The target was a DUF2249 domain-containing protein from Pseudomonadota.

Target sequence: MQEIDVRGLPPPEPFENIMRTLQKLPAEETLQVLIHREPFPLYEALRNSGYTWQANALEDGSFNILITRAA

Starting nanobody, numbered sequentially rather than by an antibody scheme: QLQLVESGGGLVQAGGSMRLSCAASGFSENSEMGWHRQAPGKQRELVAKIMLSVTSYDDSVKGRFTISRDNTKNTVYLQMNSLKVEDTAVYYCAAKEFDDLEVDSYWGQGTQVTVSS

Folding the sequences together gives this model.
Amino acid sequence: MQEIDVRGLPPPEPFENIMRTLQKLPAEETLQVLIHREPFPLYEALRNSGYTWQANALEDGSFNILITRAA
Amino acid sequence: QLQLVESGGGLVQAGGSMRLSCAASGFSENSEMGWHRQAPGKQRELVAKIMLSVTSYDDSVKGRFTISRDNTKNTVYLQMNSLKVEDTAVYYCAAKEFDDLEVDSYWGQGTQVTVSS
């Protein structure tokens, strides 16, 4: 499992870092993302580019998102 | 500058083939690209879309149309085979550009495809 923390980065850096990391990630691996707000545009991009995810809100208002390749 | 310019439309007989091209300058490799069409008196509808290597098609065109993207040429294609009169429409290239806050949509000017019986 690979982990990245993109909290505090200005747009579009969180999105671009996540997508770049996913393209290098081995197909069976999971990416764990920590981000400072719920990134609804990311979910649309993930759905449309072949990924599934689970998002959990944290007590401080940030989100922990686990991303895996669909099929 | 983000810009979409379609080409390749025209007149074709039913059963024929046609390839549309969209010059897509300034878009990231992570953008979603697509083709929509609008027939006279109808609402604009999605035909096909591609993001990275994942494609999706409207049921009415599955098996007949193929979307592809060449990032080295910044061009999106729609190969249309086994054309039917009902495929007659203005075809629009479309793009969605993403960041973590918003999704921005872009449209080309459209190219006419006319399928004669």

All structures and effects on binding were computed, and none was tested experimentally.

## Trial 1: M51F/L101D

Upon M51F/L101D, the complex was predicted to form about as readily as with the starting design, which remained the incumbent. In CDR2, F51 covered the same target residues as methionine had: A45, N48 and S49. In CDR3, D101 traded packing against target P11 and R37 for a salt bridge to R37, while binder D100 gained contact with target F15. These changes may have offset one another.

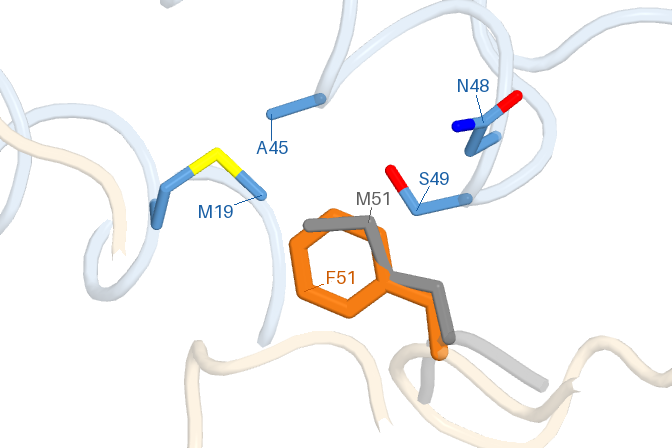
M51F near target M19, A45, N48 and S49, with the old side chain gray, the new one orange and target residues blue. In every panel, a dashed line is a polar contact in that particular model; the discussion ignores those that don't recur across predictions.

## Trial 2: E97S/V103I

Within CDR3, E97S/V103I increased predicted affinity and was carried forward. I103 kept valine's contact with target P41 and also reached E44, plausibly through its extra carbon. Binder position 97 had no stable contact before or after, although its contribution could not be separated.

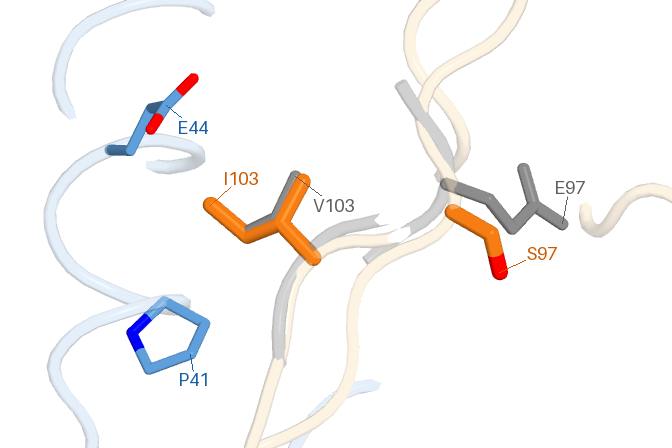
V103I and E97S with target P41 and E44.

## Trial 3: L52F/D99I

In terms of predicted binding, L52F/D99I was a large step backward from the incumbent. Binder L52 had rested against target Q23 and S49, and binder D99 against target P11 and P12. The mutant could not be placed reliably on the target, leaving the cause unresolved.

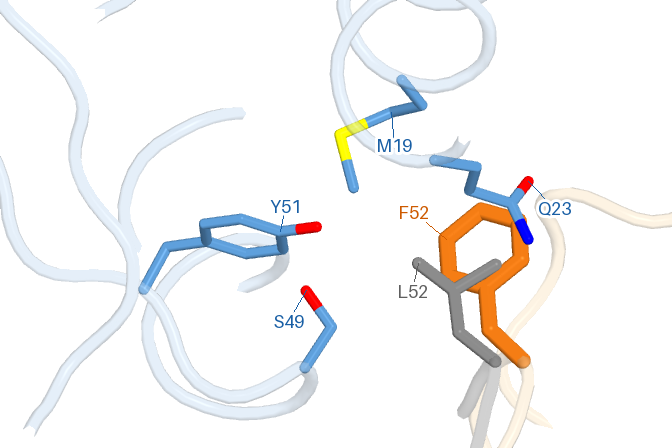
L52F with target M19, Q23, S49 and Y51.

## Trial 4: S28R/M51H

With S28R/M51H, the complex was expected to form far less readily. The mutations replaced a CDR1 serine hydrogen-bonded to target E16 and the flexible methionine lying against target A45, N48 and S49. The resulting binding mode was too uncertain to reveal any new contacts.

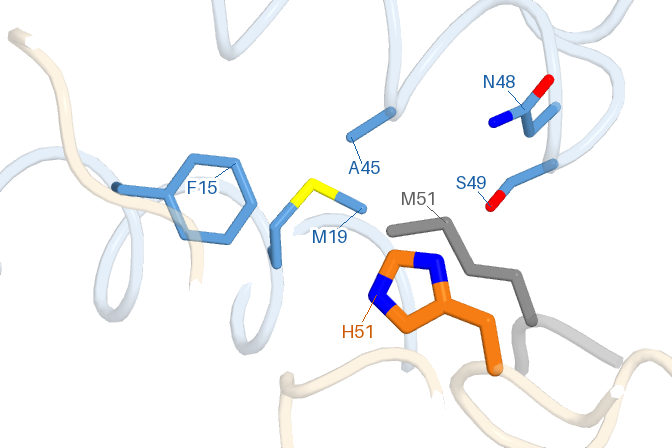
M51H with target F15, M19, A45, N48 and S49.

## Trial 5: N30F/S53R

The N30F/S53R change raised modelled affinity and joined the incumbent. Binder F30 gave up asparagine's hydrogen bonds to target E16 and Q23 but extended its packing from F15 and M19 to R20 and Q23, suggesting that this partly hydrophobic helix face suited a ring. Binder S28 also lost its bond to target E16. Where serine had made no stable contact, binder R53 hydrogen-bonded to target Y51, despite the like charge of target R69 nearby. Either mutation could have supplied the gain.

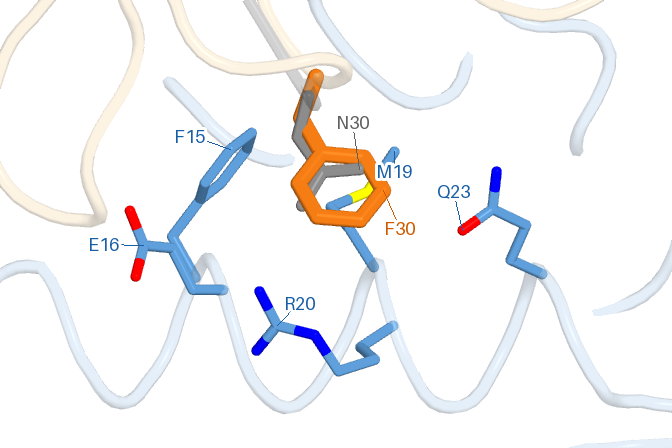
N30F with target F15, E16, M19, R20 and Q23.

## Trial 6: E29I/R53K

For computed binding, E29I/R53K was neither a gain nor a loss, and the incumbent stood. Binder I29 only grazed target Q23, to which glutamate had hydrogen-bonded, and binder K53 lacked arginine's bond to target Y51. Neither bond therefore appeared essential.

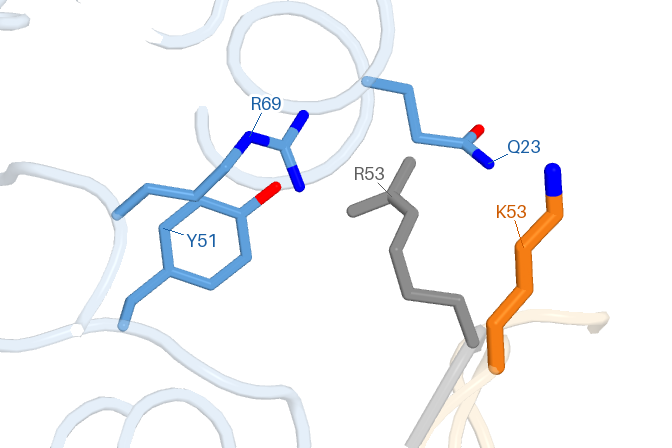
R53K with target Q23, Y51 and R69.

## Trial 7: D100K

Upon D100K, the complex was predicted to form about as readily, so aspartate was retained. Binder D100 had packed against target P11 and P14 and formed a salt bridge with R37, whereas lysine merely brushed P11 and P41. Neighbouring CDR3 contacts shifted too. Tolerance of this charge reversal suggested that the bridge was dispensable.

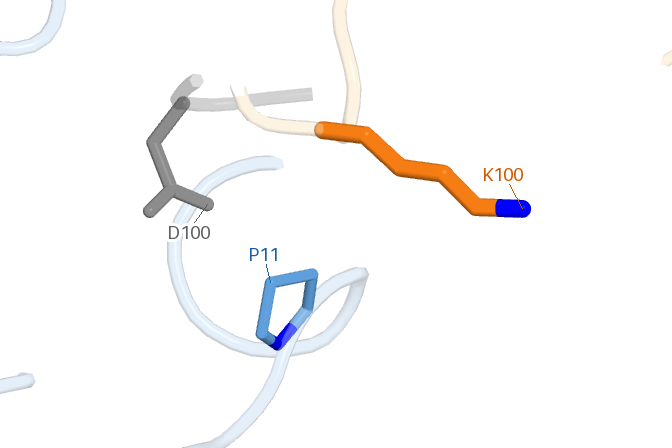
D100K near target P11, with the old binder superimposed on the new pose.

## Trial 8: E32D/F98M

Within the binder, E32D/F98M sharply decreased predicted affinity. Like glutamate, D32 hydrogen-bonded to target N48 and held a negative charge near target E44. Binder M98 kept phenylalanine's contacts with target F15, E44 and A45 but lost P41. A flexible chain may have filled this site less well than a flat ring, although the shorter acid could also have contributed.

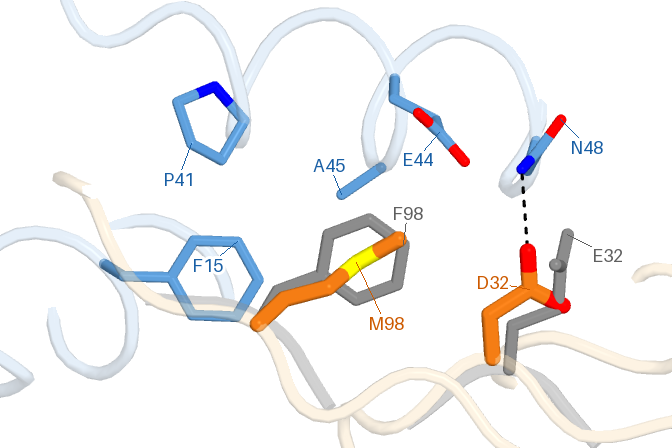
F98M and E32D with target F15, P41, E44, A45 and N48.

## Trial 9: F30G/F98W

In modelled binding, F30G/F98W fell far behind the incumbent. Glycine removed the ring spanning target F15, M19, R20 and Q23, while tryptophan enlarged the one against F15, P41, E44 and A45. Lost packing and crowding were both plausible, but no dependable structure emerged to distinguish them.

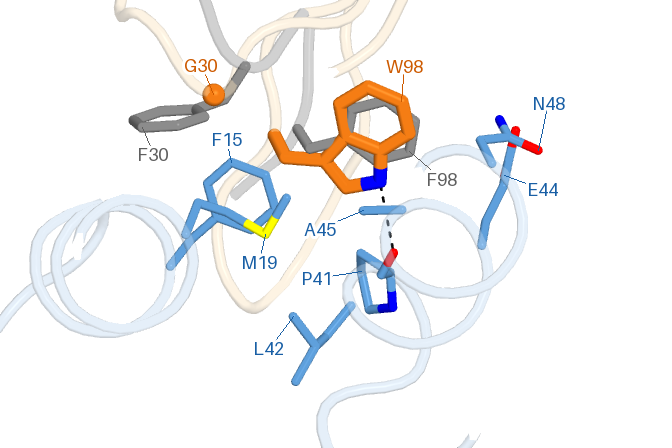
F98W and F30G with target residues including F15, M19, P41, E44 and A45.

## Trial 10: R53W

After R53W, the complex was expected to form much less readily. Tryptophan packed against target Y51 and R69, relieving the like-charge pairing but losing the hydrogen bond to Y51. Since lysine had been tolerated without that bond, the contacts alone did not explain the drop; the ring's bulk or the lost positive charge may have mattered.

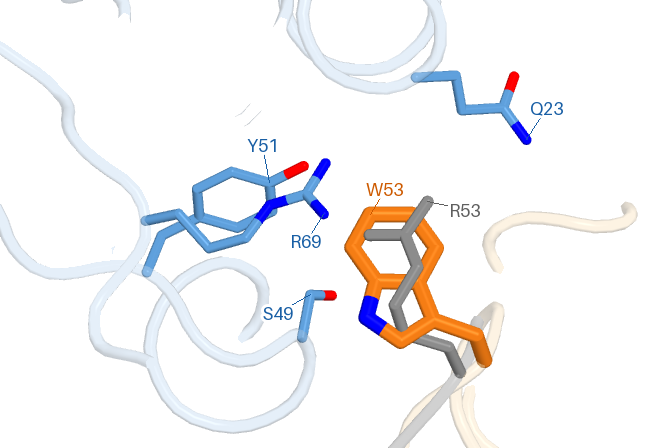
R53W with target Q23, S49, Y51 and R69.

## Trial 11: E32L

Within CDR1, E32L increased computed affinity and was adopted. Leucine still packed against target N48 but no longer placed a negative charge beside target E44, probably relieving repulsion. Glutamate's hydrogen bond to N48 was replaced by one from binder K49. The gain came despite loss of the salt bridge between binder D100 and target R37.

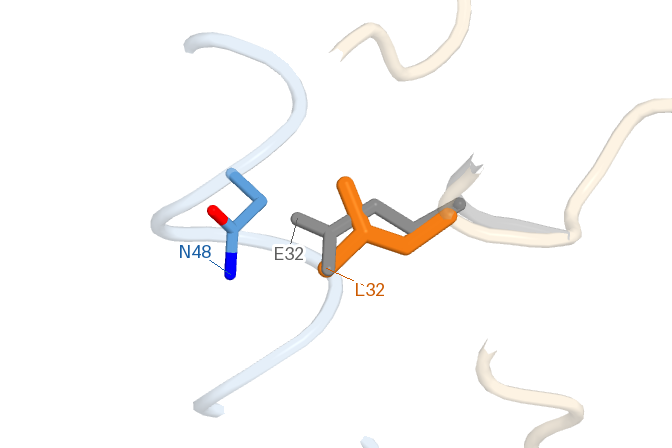
E32L with target N48.

## Trial 12: L32F/R53H

In terms of predicted binding, L32F/R53H was a major setback. Binder F32, though larger than leucine, still packed only against target N48. Binder H53 lost the bond to target Y51 and scarcely reached R69, and the bond from binder E29 to target Q23 disappeared. The result echoed R53W, but neither mutation was isolated.

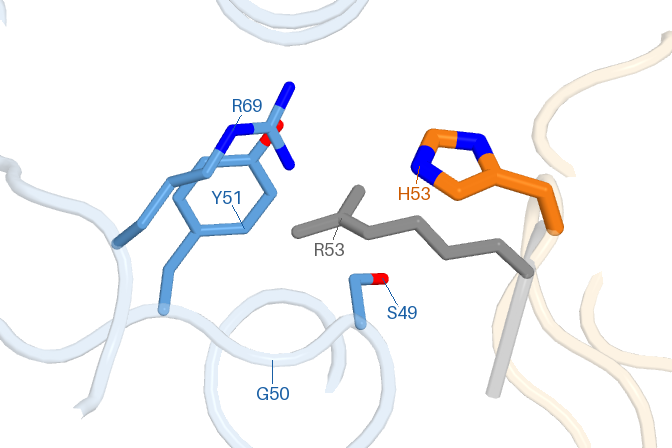
R53H with target S49, G50, Y51 and R69.

## Trial 13: E102R

Upon E102R, the modelled complex formed about as readily, leaving the incumbent unchanged. Both side chains only skimmed target P41, which may explain why charge mattered little at this CDR3 position. Binder E29 again lost its bond to target Q23, here without evident cost.

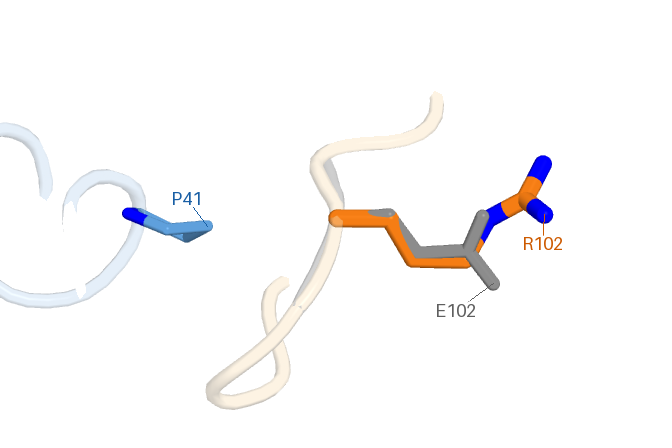
E102R with target P41.

## Trial 14: S56N

Within CDR2, S56N did not appreciably alter predicted affinity and was not kept. Neither residue engaged the target consistently. Binder R53 lost its hydrogen bond to target Y51, a further sign that this bond was expendable.

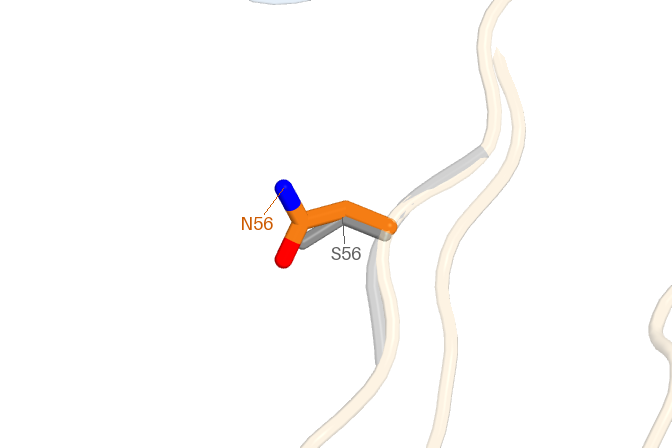
S56N, with no target residue close enough to be drawn.

## Trial 15: M51H/D100M

For computed binding, M51H/D100M was a large step backward. Binder H51 hydrogen-bonded to target S49 and the A45 backbone but no longer packed against S49. Binder M100 left target P11, kept P14 and reached the hydrophobic F15, I35 and L42. Meanwhile, binder E29 and F30 lost contact with target Q23, and binder R53 its bond to target Y51. The new contacts may thus have come at the expense of the overall fit.

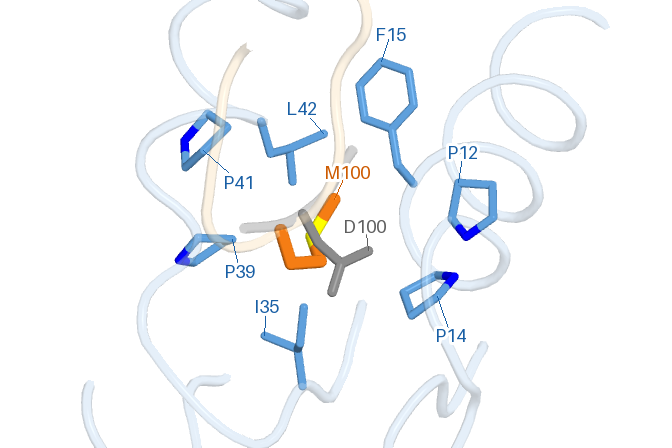
D100M with target residues including P14, F15, I35 and L42.

## Trial 16: F30H/D99A

With F30H/D99A, the complex was predicted to form about as readily, and the incumbent was retained. Binder H30 preserved ring packing against target F15, M19 and R20 and added hydrogen bonds to E16 and Q23. Binder A99 touched target P11 and P12 more lightly than aspartate had. The mutations may have been individually neutral or mutually compensating.

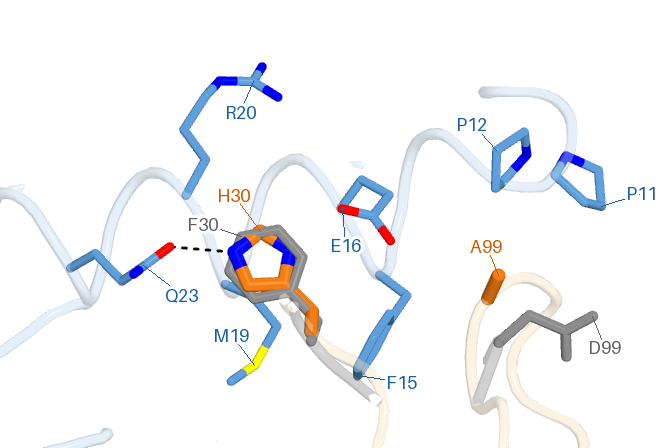
F30H and D99A with target P11, P12, F15, E16, M19, R20 and Q23.

## Trial 17: L52Y/I103E

The L52Y/I103E change greatly lowered expected affinity. Binder E103 exchanged isoleucine's packing against target P41 and E44 for a negative charge near E44, a likely source of repulsion. Binder Y52 kept contact with target S49 and added Q23, but binder E29 and R53 lost their hydrogen bonds to the target. Either mutation could have been responsible.

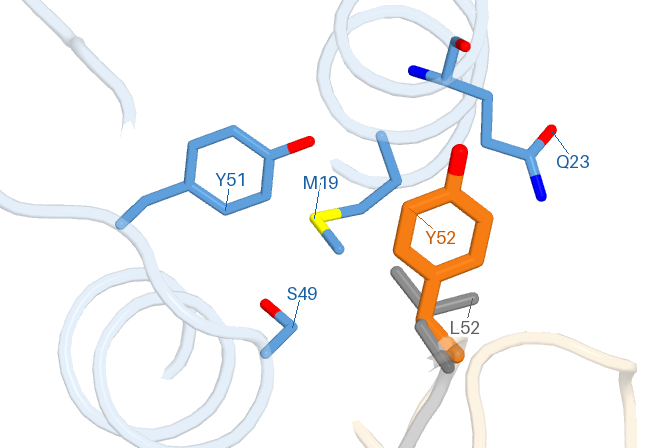
L52Y with target M19, Q23, S49 and Y51.

## Trial 18: F98H/E102V

In terms of predicted binding, F98H/E102V was far inferior to the incumbent. Binder H98 stayed against target F15 and A45 but replaced packing against P41 and E44 with a hydrogen bond to E44. Binder V102, like glutamate, hardly met target P41. Because position 102 had tolerated arginine, the smaller, polar ring at 98 was the likelier cause.

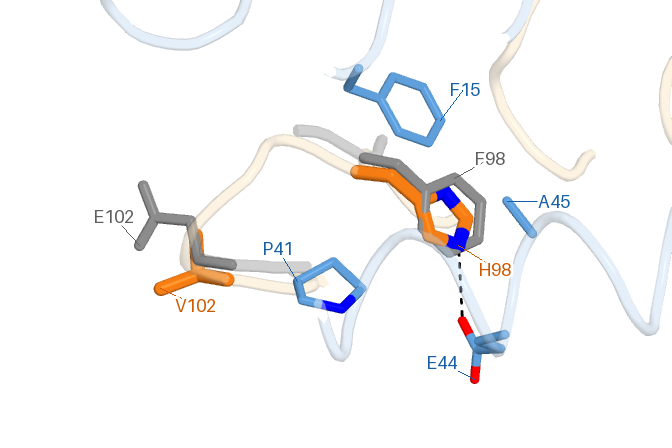
F98H and E102V with target F15, P41, E44 and A45.

## Final design and target preferences

The best design was that of trial 11, which carried N30F/E32L/S53R/E97S/V103I. It had a confidently modelled interface and was predicted to bind far better than the starting nanobody.

Final sequence: QLQLVESGGGLVQAGGSMRLSCAASGFSEFSLMGWHRQAPGKQRELVAKIMLRVTSYDDSVKGRFTISRDNTKNTVYLQMNSLKVEDTAVYYCAAKSFDDLEIDSYWGQGTQVTVSS

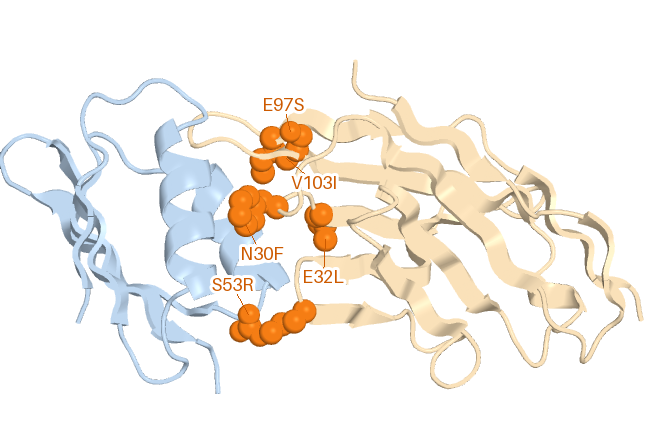
The final complex, with the target pale blue, the binder pale orange and side chains differing from the start as orange spheres.

The predictions favoured hydrophobic packing against the target's helices: binder F98 against target F15, P41, E44 and A45, binder I103 against target P41 and E44, and a phenylalanine or histidine ring at binder position 30 over target F15, M19 and R20. Near target E44, which formed a salt bridge with binder K96, they favoured aliphatic residues over acids at positions 32 and 103, with E32L providing the only isolated gain.

In CDR2, they favoured M51 and L52 against target S49, and a long, positively charged side chain at 53. Rings at binder positions 32 and 51 to 53, and every tested replacement of F98, accompanied large predicted losses and appeared best avoided, although only R53W was tested alone. Binder positions 29, 56, 100 and 102 each tolerated a substitution. Overall, well-fitted packing and keeping acids away from target E44 seemed to matter more than any single hydrogen bond.